Client: A tyrosine on one of the target's helices faces the binder, offering both an aromatic ring and a hydroxyl. What surrounds it?

Consultant: Mostly helical surface, mixing hydrophobic and charged side chains, with loops alongside. The target is a Cag pathogenicity island protein from Helicobacter, possibly just one domain of it.

Client: Here is the target sequence: MFKRMVLIALLGVFSSVSLSTKSLLRDDGILVSDLKGMKSELSDAPAWVFEDPKVPYEEMGVAYIPVNNKYLGIEQATLNAKLSLIVVFHEIMLKYKKRFMEQFHESEQTATNISYAIYNYLATKIQVSNTYTNLKSEVAVVKIKLVGCQIDQIKRYLKASVENLNDNEIAYIAKVAQKEFGSVCALR

And here is the starting minibinder: MSSFDRDAILQAIAQLLFIISNKSLSPEERQEARKQLIQIISQLPPDTAEYLKDRFRDALDDD

Here is the predicted structure of the unmutated complex.
Amino acid sequence: MFKRMVLIALLGVFSSVSLSTKSLLRDDGILVSDLKGMKSELSDAPAWVFEDPKVPYEEMGVAYIPVNNKYLGIEQATLNAKLSLIVVFHEIMLKYKKRFMEQFHESEQTATNISYAIYNYLATKIQVSNTYTNLKSEVAVVKIKLVGCQIDQIKRYLKASVENLNDNEIAYIAKVAQKEFGSVCALR
Amino acid sequence: MSSFDRDAILQAIAQLLFIISNKSLSPEERQEARKQLIQIISQLPPDTAEYLKDRFRDALDDD
Repeated sequence: MFKRMVLIALLGVFSSVSLSTKSLLRDDGILVSDLKGMKSELSDAPAWVFEDPKVPYEEMGVAYIPVNNKYLGIEQATLNAKLSLIVVFHEIMLKYKKRFMEQFHESEQTATNISYAIYNYLATKIQVSNTYTNLKSEVAVVKIKLVGCQIDQIKRYLKASVENLNDNEIAYIAKVAQKEFGSVCALR
Repeated sequence: MSSFDRDAILQAIAQLLFIISNKSLSPEERQEARKQLIQIISQLPPDTAEYLKDRFRDALDDD
């Protein structure tokens, strides 16, 4: 069931993305790592455009702006920022999965379900914090962060989403989540 | 492209990553998910696609 629903959704999404992106954007891309070498082209940019993130779970995305349409550039930069954050979350969730299996001898499937539930909750808390555009250089830059996440809400989400977790397991998972996300998520 | 289409791409990539990393699934199921992830990545702008292939290298090469 889970596998079949994913396959169906992919077919629909796959078709629409390819056509829209290719027809309006440049063939060459731009990466966040390129921005520090573009200070002269982006001379009006605020300092955050050139700074490395100092806070966990903040990401930047960059895109070229197609045909003077800054909103399409911002949307693509936002996608790129969110893709970078998904990479980070997936790496963190693999670490959690290993810890849960070791601590409680959880099955691989249960540990994956725990990790995916935490990911799904956090994904709802991603918001754009900063936007910059330069139409002359045709560049859009976006920064995203987690906003409004709560450790107590992670506990409720796990209880609703993952079968057969006992109170000791939920308390351990919440303690791990507090260590990992406590700097950006409130307890309550 | 609408924010709905972008959210659907993000959800699909995340779901595929969790399928690929779930070793309780059969090798055939995990390999099908890898093929689909590669297909989605290949439809993105080239530099984004290259970045994601590098960051997901362990998942994409895992057997």

Consultant: That tyrosine is the target's Tyr116. All structures and outcomes here are computed rather than measured, with each effect resting on how a prediction model rates the interface. Every trial is compared with the baseline, the best design so far.

Client: What do D47H and Y51T do in the binder's third helix?

Consultant: Predicted binding is about the same, so the baseline stays. His47 keeps the aspartate's contact with target Gly29 but loses Leu31. Thr51, like the tyrosine before it, only grazes the target, so there seems little to lose.

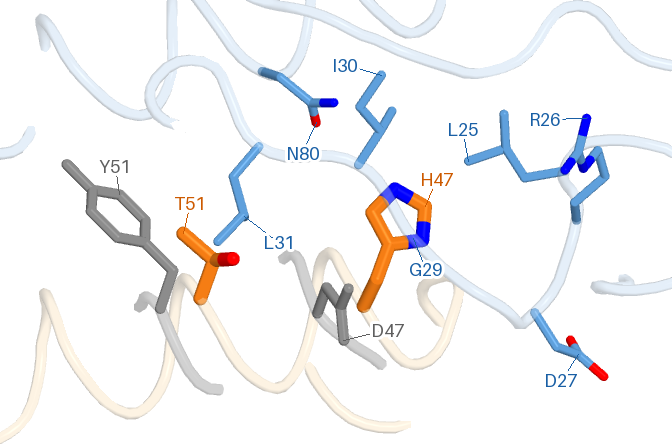
D47H and Y51T near target Gly29, Leu31 and Asn80, with old side chains gray, new ones orange and target residues blue. Here and below, any dashes link polar atoms that lie close in one sampled model; the description keeps to bonds found in a majority of the models.

Client: And R6N with I13V, in the first helix?

Consultant: Predicted binding is stronger, and the pair becomes the baseline. Asn6 trades the arginine's salt bridge with target Glu75 for a hydrogen bond to that residue's backbone. Val13 rests against target Leu83, which the isoleucine hardly reached. Shorter side chains may let the helix settle better, though neither swap is isolated.

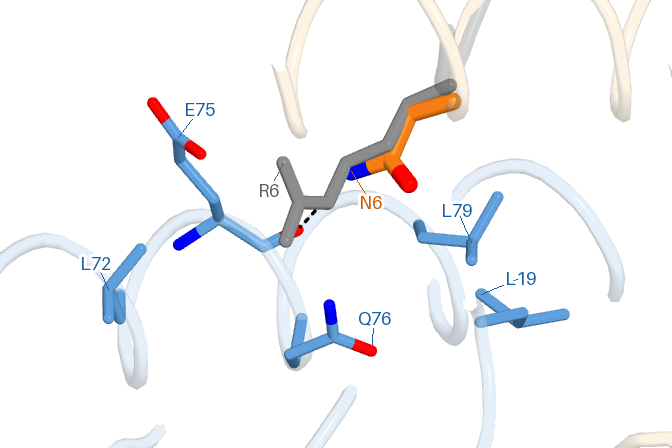
R6N beside target Glu75, Gln76 and Leu79.

Client: Further along that helix, how do Q15T and S21A fare?

Consultant: They underperform in silico and are dropped. Thr15 hydrogen-bonds to target Tyr116, where the glutamine just leaned on it. Ala21 lacks the serine's hydroxyl and loses its hydrogen bond to target His90, while binder Leu17 and Phe18 also lose contacts there. That loosening around His90 is a plausible cause.

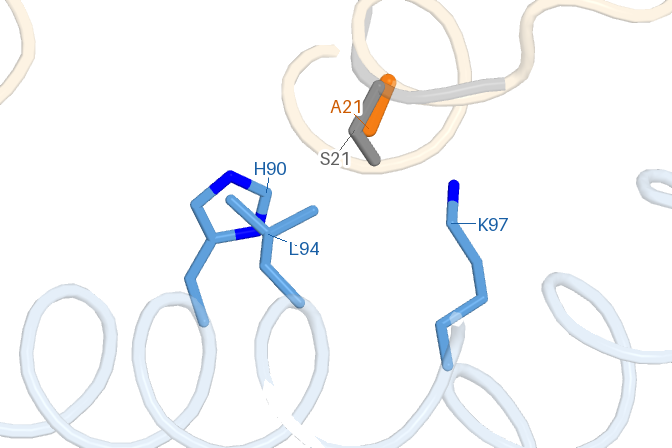
S21A with target His90, Leu94 and Lys97.

Client: What about L10M in the first helix and I40H in the second?

Consultant: The pair is expected to hurt, so it is set aside. Binder Leu10 touches target Leu79, Lys82, Leu83 and Ile86, whereas methionine lets go of both leucines. His40 meets target Phe14 as the isoleucine did. Hydrophobic contact lost with nothing comparable gained may explain it.

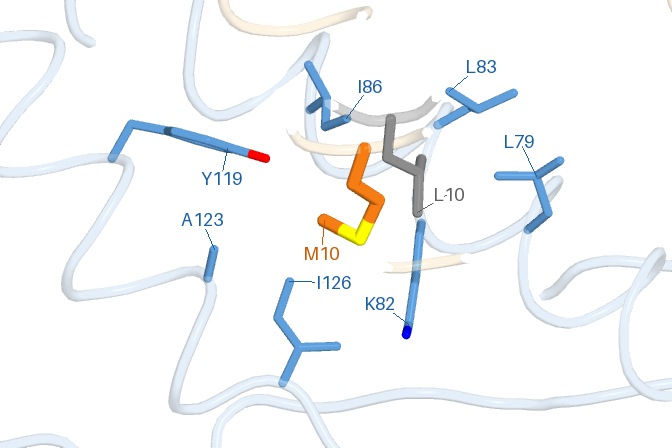
L10M among target Leu79, Lys82, Leu83 and Ile86.

Client: Suppose the loops take N22D and P45D, and the third helix Y51W?

Consultant: That design is less likely to bind, by the model, and is not kept. Asp22 loses the asparagine's hydrogen bond to target Gln109 and puts a negative charge near Glu108, which could repel it. Asp45 meets target Gly29 more fully than the proline did, and Trp51 exchanges target Leu31 for Ser84 and Val87. Those gains apparently fall short.

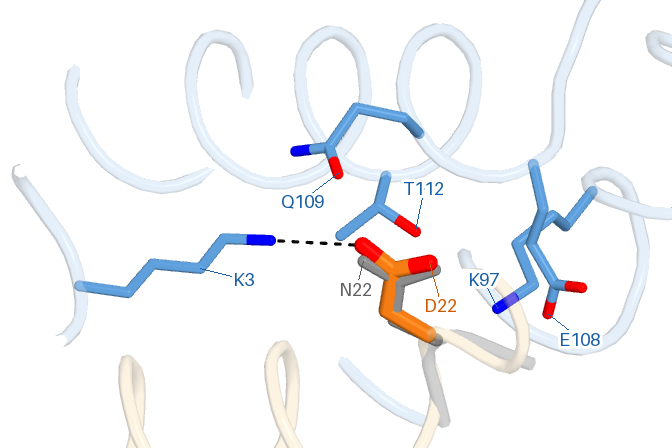
N22D near target Glu108, Gln109 and Thr112.

Client: And N22D with Q39E, in the second helix?

Consultant: Predicted binding is weaker, leaving the baseline unchanged. Binder residues 22 and 24 both lose their hydrogen bonds to target Gln109. Glu39 barely reaches target Phe14, which the glutamine lay against, and a charge is a poor partner for that ring's face. Either swap could contribute.

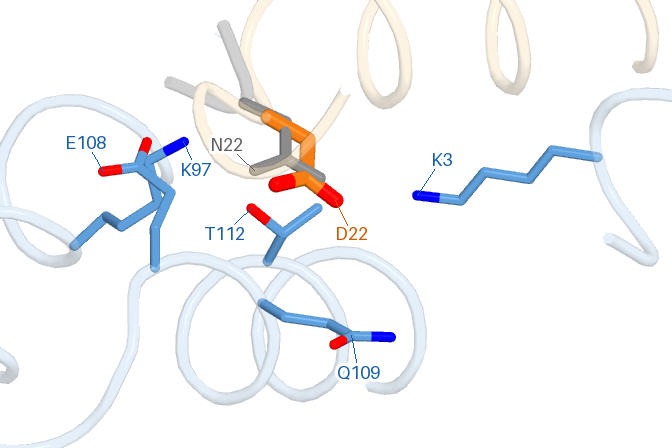
N22D alongside target Glu108, Gln109 and Thr112.

Client: What happens with F18I and S21D, late in the first helix?

Consultant: Predicted binding is far weaker, and both are discarded. Binder Phe18 spans target His90, Met93, Ser115, Tyr116 and Tyr119, while isoleucine reaches only Thr112 and Tyr116. Asp21 keeps the serine's hydrogen bonds and adds contact with target Leu94. Losing the broad aromatic ring therefore looks the likelier cause.

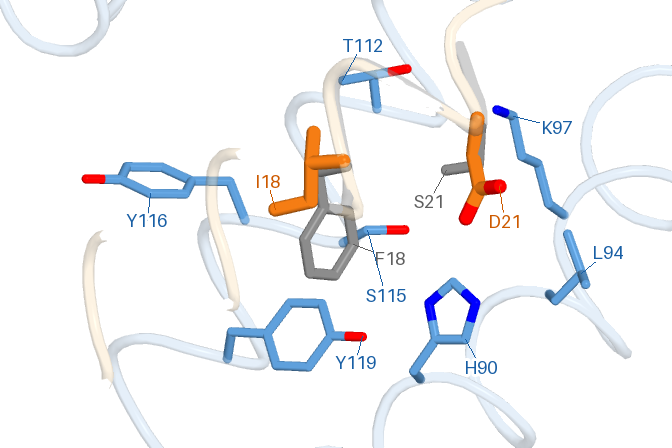
F18I and S21D with target His90, Leu94, Tyr116 and Tyr119.

Client: How about L10A in the first helix, with T48Q and Y51W in the third?

Consultant: This set outperforms in silico and becomes the baseline. Ala10 retains only target Lys82 from the leucine's contacts. Gln48 reaches target Leu31 and Asn80, which threonine merely brushed, and Trp51 lies against Ser84 and Val87. Binder Phe4 also settles onto target Leu72, Glu75 and Gln76. These gains may outweigh the lost leucine, but no single swap can take the credit.

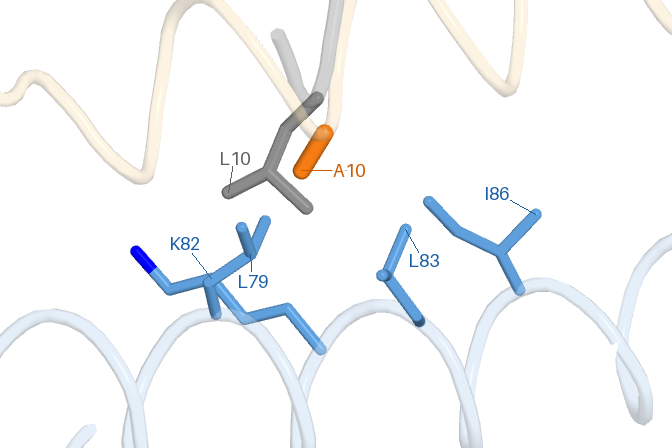
L10A facing target Leu79, Lys82, Leu83 and Ile86.

Client: What of F18W, with N22M in the following loop?

Consultant: They are predicted to be harmless but no improvement, so the baseline holds. Trp18 still covers the target's tyrosines, adds Phe89 and His90, and hydrogen-bonds to Ser115. Met22 gives up the hydrogen bond to target Gln109 but lies against it and Phe2. The pocket seems to accept a larger ring.

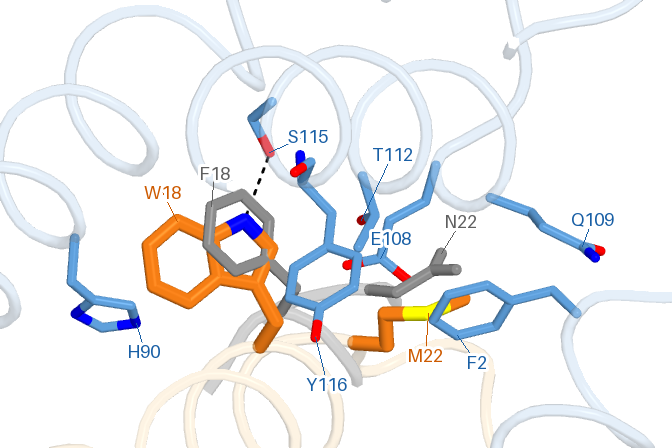
F18W and N22M with target Phe2, His90, Gln109, Ser115 and Tyr116.

Client: And V13A in the first helix, with S24T in that loop?

Consultant: The model makes this design less likely to bind, and it is dropped. Ala13 scarcely reaches target Leu83, which valine contacted well. Thr24 preserves the serine's hydrogen bond to target Gln109. Alanine may be too small here, though binder Arg55 also loses its salt bridge with target Glu91.

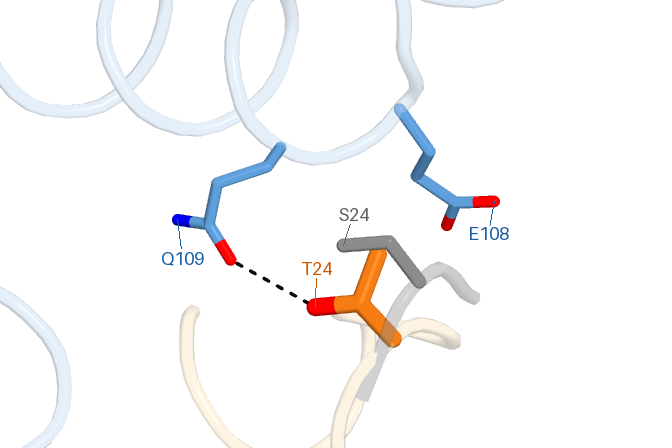
S24T beside target Glu108 and Gln109.

Client: What do I9E and Q43E do, in the first and second helices?

Consultant: Predicted binding hardly changes, and neither is kept. Glu9 holds target Leu79 but loses the isoleucine's contacts with Val13 and Val17. Glu43 also leaves target Val17 and only skims Lys22. That stretch of the target may contribute little.

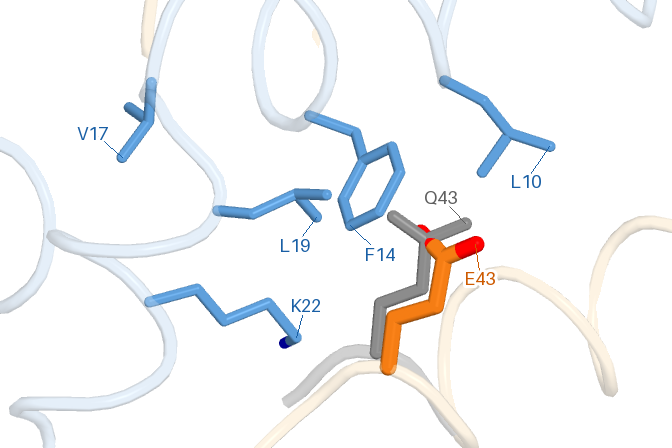
Q43E near target Phe14, Val17 and Lys22.

Client: And S21D with K53R, in the third helix?

Consultant: The pair is predicted to be helpful and becomes the baseline. Asp21 keeps the serine's hydrogen bond to target His90 and its backbone bond to Lys97, and adds Leu94. A carboxylate should suit a histidine and a nearby lysine. Position 53 has no steady target contact before or after, so Asp21 is the likelier contributor. This further implicates F18I in the earlier large drop.

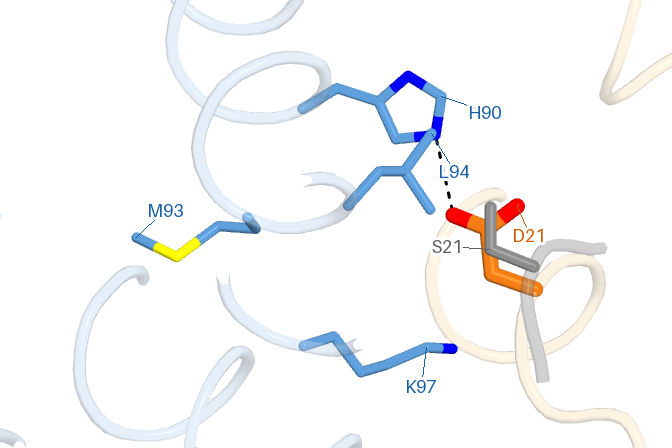
S21D among target His90, Met93, Leu94 and Lys97.

Client: What follows from N6R and F18V in the first helix?

Consultant: They underperform in silico, so the baseline stands. Arg6 regains the salt bridge with target Glu75 but loses the asparagine's hydrogen bond to Lys82. Val18 retains only target Tyr116. The binder shifts, and its Phe4 loses target Leu72, Glu75 and Gln76. Both swaps are suspects, the valine echoing the isoleucine result.

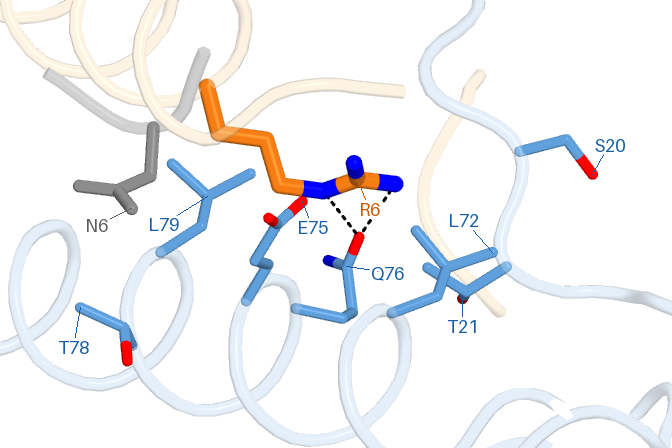
N6R with target Glu75, Gln76, Thr78 and Leu79.

Client: How does D5N, just before the first helix, do with Q15T?

Consultant: The predicted effect is neutral, and they are not carried forward. Asn5 finds target Val17, where aspartate had no steady partner. Thr15 hydrogen-bonds to target Tyr116 as the glutamine does. Since threonine seems tolerated, S21A looks more responsible for their earlier joint decline.

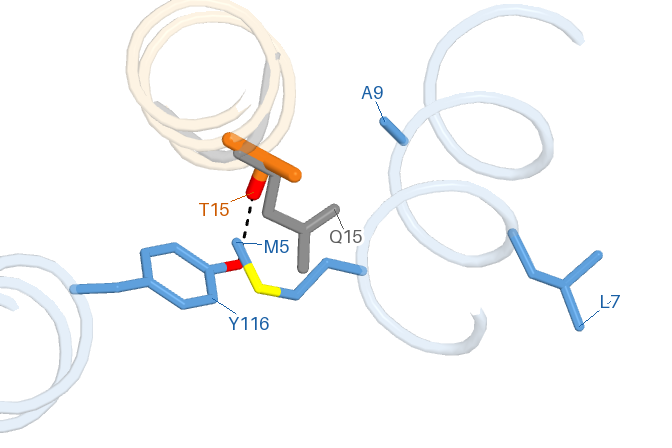
Q15T near target Met5 and Tyr116.

Client: And L16W in the first helix, with N22S?

Consultant: These are predicted to be harmful and are left out. Trp16 reaches target Leu7, where the binder's leucine had no steady contact. Ser22 keeps the bond to target Gln109 but loses Thr112. The binder shifts, and its Gln11 loses hydrogen bonds to target Tyr116 and Asn120. The bulky tryptophan may be displacing the helix.

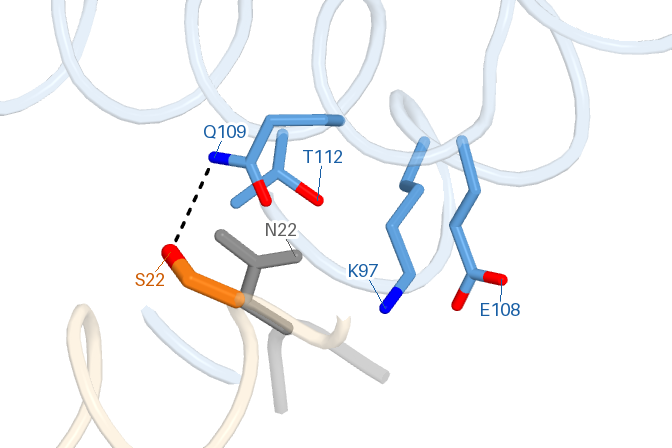
N22S with target Glu108, Gln109 and Thr112.

Client: What about Q11N and Q15T in that helix, plus N22D?

Consultant: Predicted binding is roughly level, so the baseline remains. Asn11 hydrogen-bonds to target Tyr119 instead of Tyr116 and Asn120, and Thr15 touches Tyr116 without the glutamine's hydrogen bond. Asp22 again loses target Gln109 and sits near Glu108. The contacts don't explain why these losses cost so little.

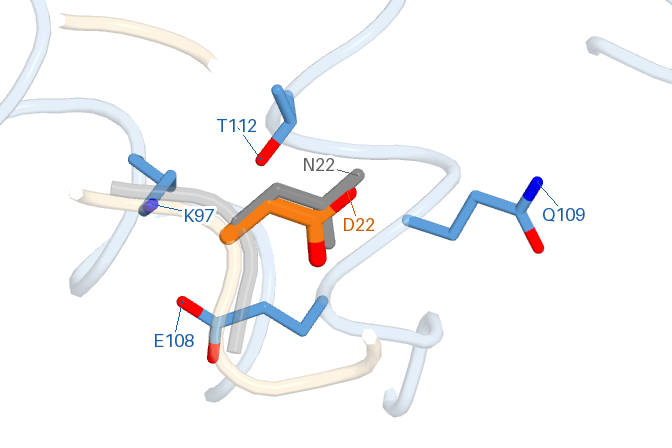
N22D close to target Glu108, Gln109 and Thr112.

Client: Which design is best overall?

Consultant: The one carrying R6N, L10A, I13V, S21D, T48Q, Y51W and K53R. Its predicted binding is far stronger than the start's, and its modelled interface is confident.

Its sequence is: MSSFDNDAIAQAVAQLLFIIDNKSLSPEERQEARKQLIQIISQLPPDQAEWLRDRFRDALDDD

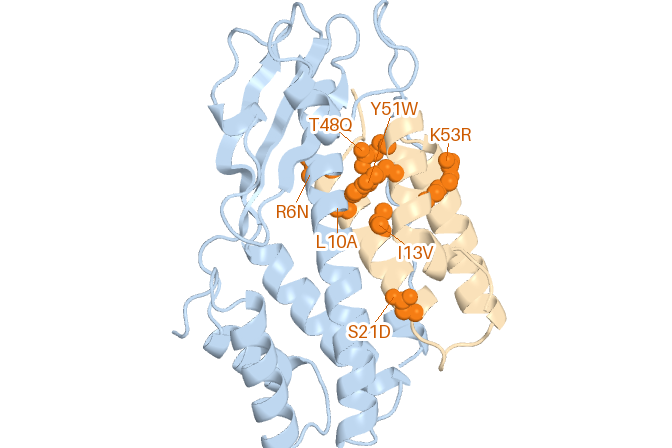
The final complex, with the target pale blue, the binder pale orange and side chains that differ from the start as orange spheres.

Client: So what does this target want from a binder?

Consultant: The predictions favor a large aromatic at binder position 18, against target Tyr116 and Tyr119. Position 21 suits a hydrogen-bonding partner for target His90, with aspartate in the best design. Polar residues at 11 and 15 engage target Tyr116, and those at 22 and 24 engage Gln109, though some of these bonds appear dispensable.

Toward the binder's N-terminus, the favored arrangement has Phe4 on the target's Leu72 patch, asparagine at 6, alanine at 10 and valine at 13 against target Leu83. In the third helix, Gln48 meets target Asn80, Trp51 covers Ser84 and Val87, and Arg55 pairs with Glu91.

The predictions argue most against replacing the ring at 18 with isoleucine or valine. They also discourage alanine at 13 or 21, arginine at 6, methionine at 10 and tryptophan at 16. Aspartate at 22, beside target Glu108, appears only in designs that fare worse or stay level. Because the swaps come in groups, each preference remains an inference.